Engineer: The target is the DNA/RNA-binding protein Alba from the TACK group, possibly a single domain of it: MSENTVIVGQKPTMNYVLACLTLFHQGFNDVVIKARGKAISKAVDVANIVQKKFIPTVKVKSLELGSERLVTEKGNVVNLSTITITLTKR

The starting design is a 93-residue minibinder: QSLAEEFVDELREKYKKIMENKGGNARELMREFVDKLKDAIERGEIKIKSSADAEIFPGLIDYLEEQSDEFVEEFSDEENFEKFAKLFKMILQ

Folding the sequences together gives this model.
Amino acid sequence: MSENTVIVGQKPTMNYVLACLTLFHQGFNDVVIKARGKAISKAVDVANIVQKKFIPTVKVKSLELGSERLVTEKGNVVNLSTITITLTKR
Amino acid sequence: QSLAEEFVDELREKYKKIMENKGGNARELMREFVDKLKDAIERGEIKIKSSADAEIFPGLIDYLEEQSDEFVEEFSDEENFEKFAKLFKMILQ
Repeated sequence: MSENTVIVGQKPTMNYVLACLTLFHQGFNDVVIKARGKAISKAVDVANIVQKKFIPTVKVKSLELGSERLVTEKGNVVNLSTITITLTKR
Repeated sequence: QSLAEEFVDELREKYKKIMENKGGNARELMREFVDKLKDAIERGEIKIKSSADAEIFPGLIDYLEEQSDEFVEEFSDEENFEKFAKLFKMILQ
């Protein structure tokens, strides 16, 4: 969908950190990190690592919280928390 | 061919050895790589391409020095390691 978006899933945290760094290196001013459910903690870790260890001048431009309603394979309805973190270089 | 490409190839070779040994030699091999790279930069034999790249480089070095115990889990997907190696290639000259 969006070329500057990293969707955080089950891979190791550094996979998503490297994706963010690559996008910033390619010239994007903003990088968007999205996650849901259990992956939210990892998404926050990704944002912190990018800022604290790699690009100290990066800032959190916006942080959006939400909820997503999903129907499972068994037909059950679950609500998953969501997060969208936008990192920006000044 | 270039010295930067030689360092990236060496990083790939060490990755393979680390994965074959299931991580037991990761600290030793990454320290060897980092020491060689730091020496080459200090002597002016290899340079970081831009000031923006210089901002990223120290974090990559610290990561290699600090992540030896978790290396196998972090890079079990070779595609993930290749992203890491390509980032080094993009920032070195």

How does it sit?

Analyst: The structures here, like the effects on binding, are computed predictions rather than measurements. From binder helix 3, Asp53 and Glu55 hydrogen-bond to target His25 and Thr57, Leu60 and Tyr63 rest on target Phe54 and Met14, and Glu66 forms a salt bridge with target Lys53. Binder Glu74, in helix 4, hydrogen-bonds to the backbone of target Met14, and Asp77, in the following loop, pairs with target Lys11. Helix 5 lays Asn80, Phe84, Leu87 and Met90 along the target's Asn15, Leu18, Leu21 and His25.

Engineer: What does binder Leu60 to Phe do?

Analyst: Predicted binding is essentially unchanged. The ring keeps leucine's contact with target Phe54 and also reaches target Leu21, to no evident benefit. The starting design remains the incumbent, the best so far, on which each trial builds.

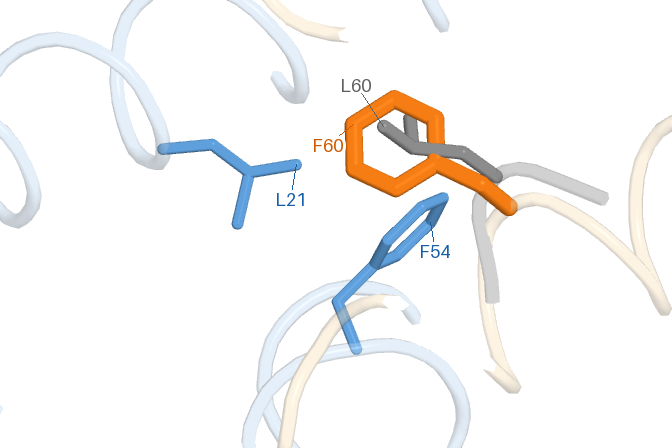
Leu60 to Phe, with the old side chain gray, the new one orange, and target Leu21 and Phe54 blue. Each close-up shows one of several predicted models, with close polar atoms joined by dashes; a bond that most other predictions lack is treated as absent in the text.

Engineer: And Ala52 to Leu in helix 3, with Met90 to Ala?

Analyst: The pair is predicted to strengthen binding greatly, and both mutations enter the incumbent. Ala52 has no steady partner, whereas leucine reaches target Phe24, Ile55 and Lys89. Position 90 still touches target His25 as alanine. Covering more nonpolar surface with Leu52 is a plausible cause, though neither mutation is tested alone.

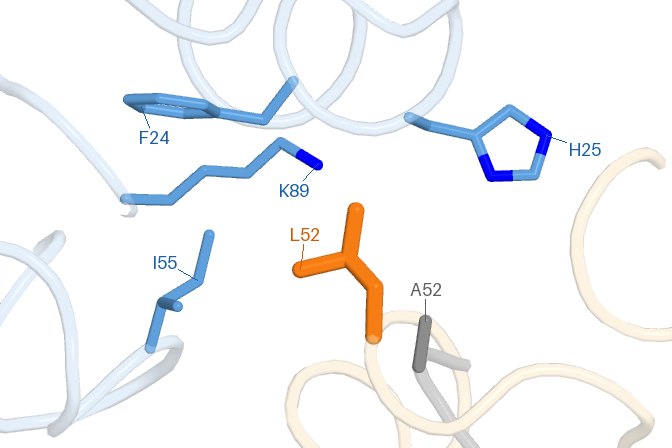
Ala52 to Leu beside target Phe24, His25, Ile55 and Lys89.

Engineer: What about Glu55 to Leu with Gly59 to Leu, both in helix 3?

Analyst: The modelled interface deteriorates badly. In the incumbent, Glu55 hydrogen-bonds to target Thr57, and Gly59 grazes target Lys53 and Phe54. Leucine may be too bulky at 59, but the variant cannot be placed reliably on the target, so that remains a guess.

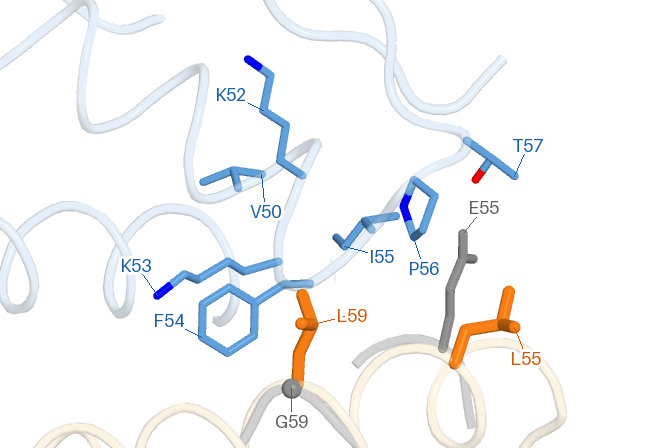
Glu55 to Leu and Gly59 to Leu, overlaid on the incumbent's pose near target Lys53, Phe54, Pro56 and Thr57.

Engineer: How does Asn80 to Thr fare, in helix 5?

Analyst: The modelled interaction gets much stronger, and Thr80 joins the incumbent. Just before this mutation, Asn80 only leans on target Asn15. Threonine hydrogen-bonds to it and packs against both it and target Met14, probably because it offers a hydroxyl and a methyl on one short branch. Binder Glu74 also regains its bond to the target Met14 backbone, and binder Asp77 meets target Pro12.

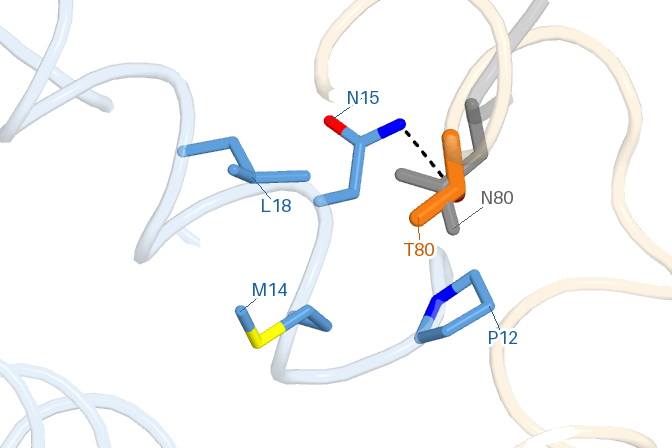
Asn80 to Thr among target Pro12, Met14, Asn15 and Leu18.

Engineer: Asp53 to Ile, together with Phe84 to Ile?

Analyst: Predicted binding is sharply reduced. Position 53 trades its hydrogen bond to target His25 for simple packing, while the smaller residue at 84 still meets target Leu18. Binder Leu52 also comes away from target Phe24 and Ile55. Either mutation could be responsible.

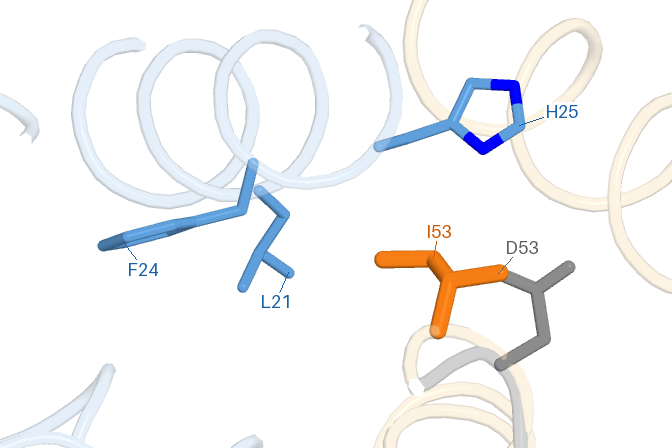
Asp53 to Ile near target Leu21, Phe24 and His25.

Engineer: What comes of Gln1 to Met, at the binder's N-terminus, with Glu74 to Asp?

Analyst: Predicted binding stays about level, so neither is kept. Position 1 has no lasting contact either way. The shorter aspartate still touches target Met14 but loses the backbone hydrogen bond, which suggests that bond is dispensable here.

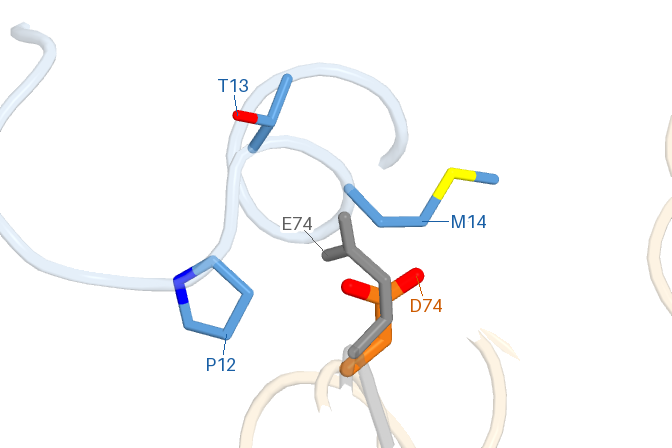
Glu74 to Asp beside target Pro12, Thr13 and Met14.

Engineer: And Glu55 to Leu, paired with Glu70 to Lys in helix 4?

Analyst: This is expected neither to help nor to hurt. Leu55 keeps target Pro56 but gives up target Thr57, and position 70 engages nothing with either charge. Since Leu55 is tolerated here, suspicion for the earlier loss falls on Gly59 to Leu.

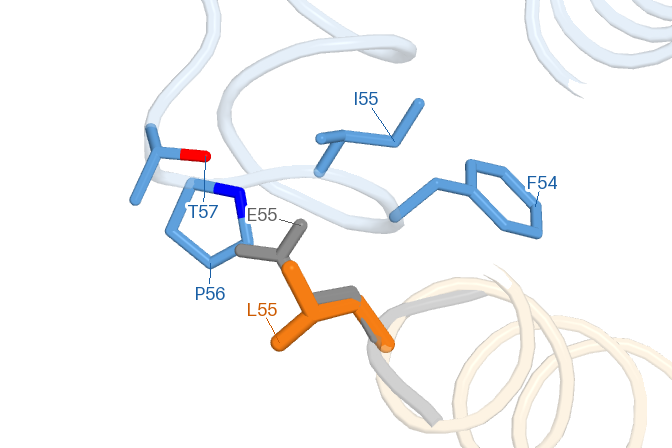
Glu55 to Leu near target Phe54, Ile55, Pro56 and Thr57.

Engineer: What about Glu55 to Ile with Leu60 to Glu?

Analyst: They are predicted to weaken binding severely. The incumbent's Glu55 bonds to target Thr57 and its Leu60 lies against target Phe54, but the variant has no dependable bound arrangement to compare. With leucine and phenylalanine both accepted at 60, a charge beside that aromatic ring is a likely problem, though Ile55 in the binder may contribute.

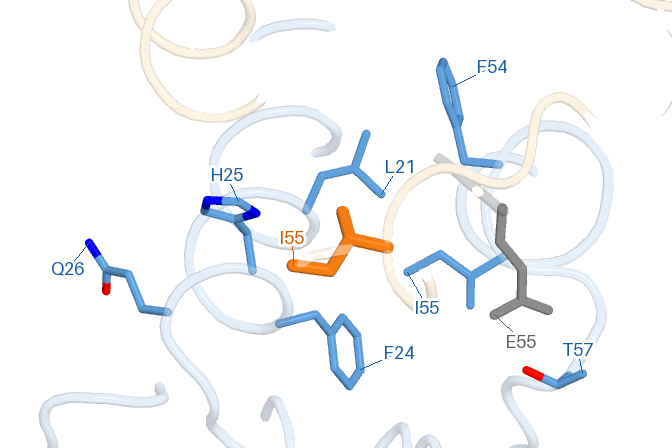
Glu55 to Ile, overlaid on the incumbent's pose, with target Phe24, His25, Phe54, Ile55 and Thr57.

Engineer: Leu52 to Arg with Gly59 to Asp?

Analyst: The modelled interaction gets far weaker. Arginine abandons leucine's packing on target Phe24 and Ile55 and brings a positive charge near target Lys89. Aspartate presses on target Phe54, which glycine only brushes. Both put charge by nonpolar surface, so both may cost something.

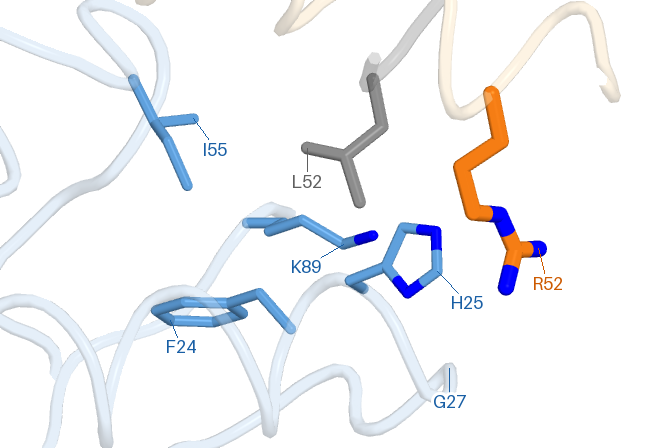
Leu52 to Arg near target Phe24, His25, Ile55 and Lys89.

Engineer: What does Thr80 to Ser do?

Analyst: It is expected to hurt a great deal. Serine keeps a hydroxyl, yet loses the packing on target Met14 and the hydrogen bond to target Asn15, which it now merely skims. Threonine's methyl probably both fills space and holds the hydroxyl in position.

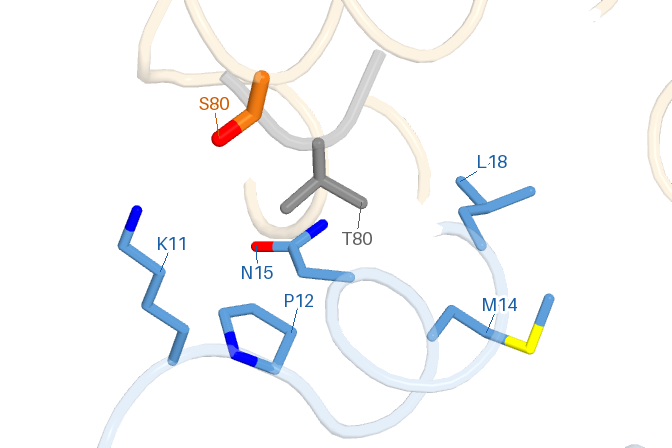
Thr80 to Ser among target Lys11, Pro12, Met14, Asn15 and Leu18.

Engineer: And Glu74 to Trp, with Ile91 to Ser in helix 5?

Analyst: Predicted binding is greatly reduced. Tryptophan touches target Met14 without the backbone hydrogen bond, but so does the tolerated aspartate, so that loss is a poor explanation. Ser91 gives up only a faint contact with target His25. Tryptophan's bulk or poorer packing within the binder could matter, but the contacts don't settle it.

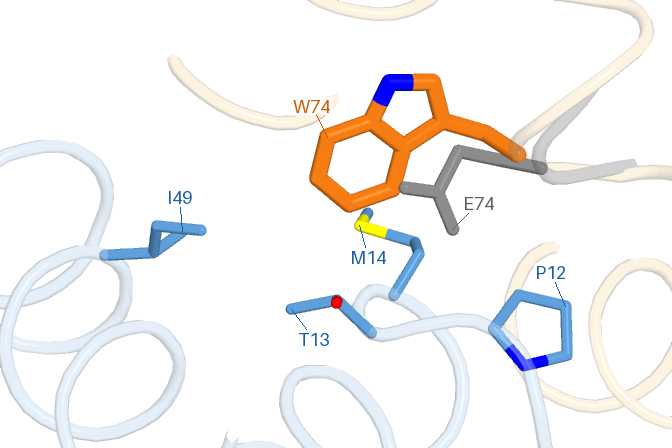
Glu74 to Trp beside target Pro12, Thr13, Met14 and Ile49.

Engineer: How about Asp62 to Lys, in helix 3?

Analyst: The modelled interaction is about as strong as before. Neither side chain has a steady hold on the target, which presumably explains why reversing the charge matters so little.

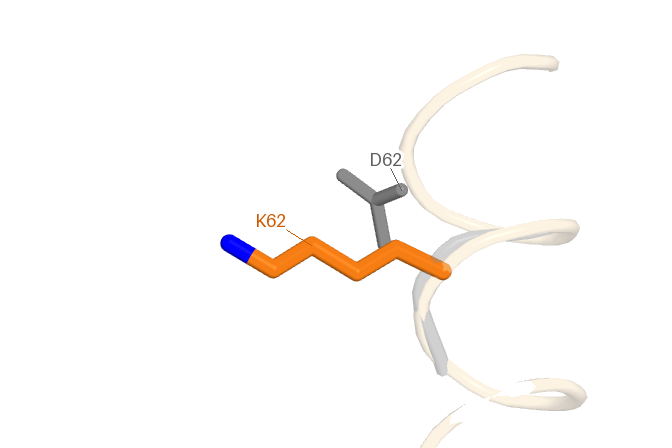
Asp62 to Lys, with no target residue near enough to draw.

Engineer: Glu79 to Asp and Thr80 to Phe, neighbours in helix 5?

Analyst: The modelled interface deteriorates. The shorter Asp79 loses glutamate's salt bridge to target Lys11. Phe80 spreads over target Met14, Asn15 and Leu18 but cannot make threonine's hydrogen bond. The added packing apparently fails to repay the lost polar contacts, though each mutation's share is unknown.

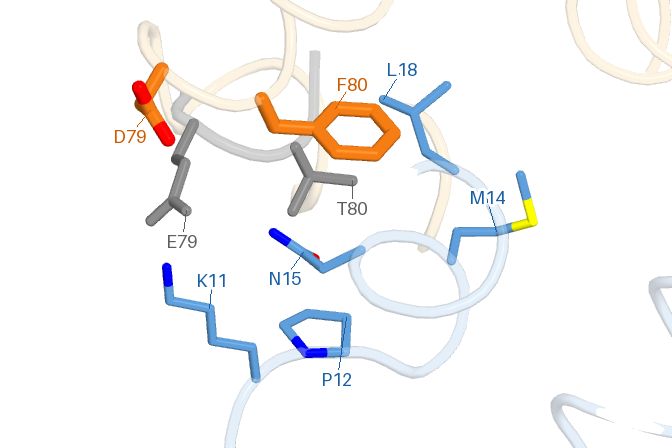
Thr80 to Phe and Glu79 to Asp near target Lys11, Met14, Asn15 and Leu18.

Engineer: What happens with Ile56 to Leu, in helix 3?

Analyst: It is predicted to weaken binding. Leucine keeps isoleucine's contact with target Ile55 and adds target Leu21 and His25, while binder Glu55 stops packing against target Thr57. The contacts give no clear reason, and touching more residues need not mean a better fit.

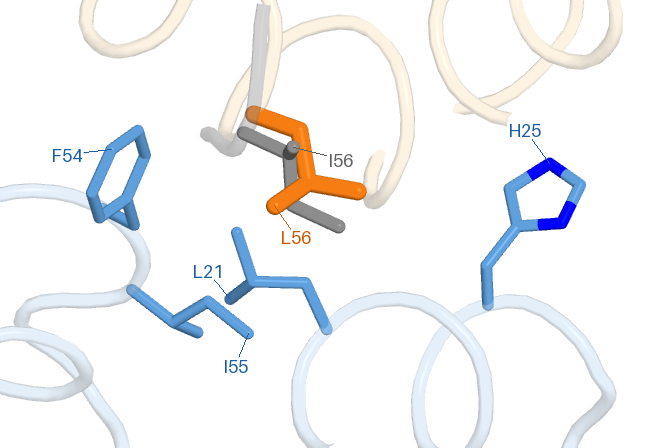
Ile56 to Leu among target Leu21, His25, Phe54 and Ile55.

Engineer: And Leu52 to Asn with Phe84 to Ile?

Analyst: Together they are expected to hurt badly. Asparagine hydrogen-bonds to target Lys89 but loses leucine's packing on target Phe24 and Ile55. Ile84 still meets target Leu18, without the broad ring. Both trials containing Ile84 also lose that packing at 52, so the two effects can't be separated.

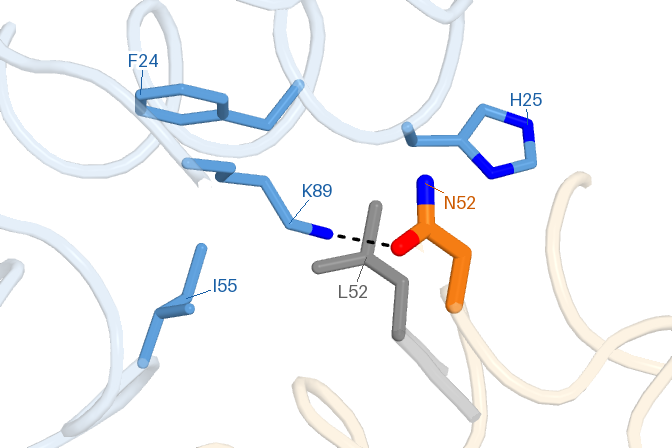
Leu52 to Asn beside target Phe24, His25, Ile55 and Lys89.

Engineer: What about Arg43 to Lys, in helix 2?

Analyst: Predicted binding hardly moves. The charge is conserved, and neither residue makes a consistent contact with the target.

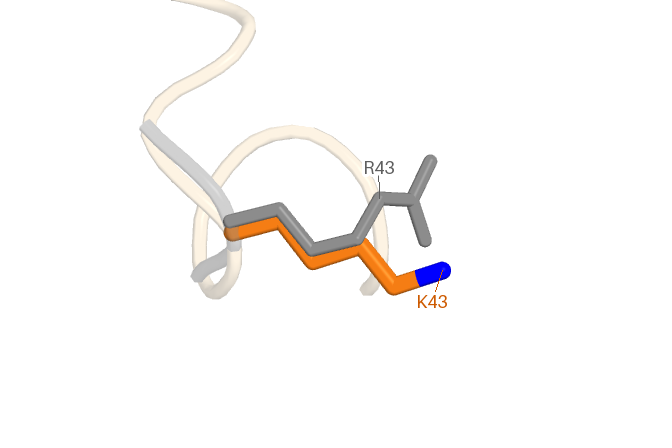
Arg43 to Lys, with no target residue within drawing range.

Engineer: Lys83 to Arg with Phe84 to Val, both in helix 5?

Analyst: The modelled interaction gets weaker. Arginine preserves lysine's contacts with target Asn15 and Leu18, and no longer holds a like charge close to target Lys11. Valine still touches target Leu18, but binder Leu87 loses target His25. Every trial that shrinks Phe84 fares worse, hinting that its ring matters, although another mutation always accompanies the change.

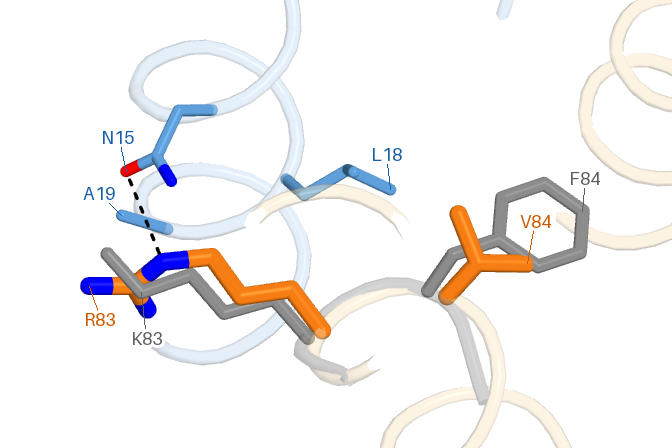
Lys83 to Arg and Phe84 to Val near target Asn15, Leu18 and Ala19.

Engineer: And Glu55 to Leu by itself?

Analyst: Predicted binding is effectively unchanged. Leucine stays on target Pro56 and drops the hydrogen bond to target Thr57, so that bond appears optional. This again implicates Leu59 in the earlier double leucine trial, though that one starts from a different incumbent.

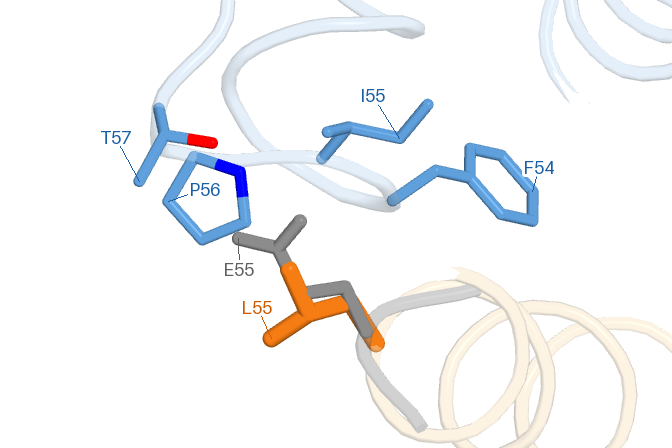
Glu55 to Leu beside target Phe54, Ile55, Pro56 and Thr57.

Engineer: Which design is best overall?

Analyst: It is the incumbent carrying Ala52 to Leu, Met90 to Ala and Asn80 to Thr. Its predicted binding is much improved over the start, and its interface is modelled with confidence: QSLAEEFVDELREKYKKIMENKGGNARELMREFVDKLKDAIERGEIKIKSSLDAEIFPGLIDYLEEQSDEFVEEFSDEETFEKFAKLFKAILQ

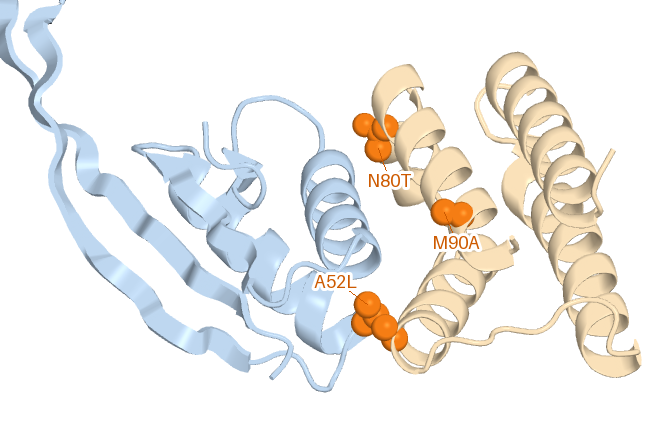
The final complex, with the target pale blue, the binder pale orange and the side chains that differ from the start as orange spheres.

Engineer: So what does this target want from a binder?

Analyst: The predictions favor nonpolar packing from helices 3 and 5, with a few well-placed polar groups. The clearest case is threonine at binder position 80, which packs against target Met14 while hydrogen-bonding to target Asn15. They also favor isoleucine over leucine at binder position 56, and accept leucine or phenylalanine at 60, against target Phe54.

Paired mutations give less certain support to binder Leu52 on target Phe24 and Ile55, binder Phe84 on target Leu18, and binder Asp53 and Glu79 as polar partners for target His25 and Lys11. Alanine suffices at 90, and binder positions 43, 55 and 62 accept some change without gain.

The predictions argue against serine at 80 and, more tentatively, against bulk at 59, 74 or 80, smaller residues at 84, and polar or charged side chains at 52, 59 or 60, where the binder faces the target's aromatic rings.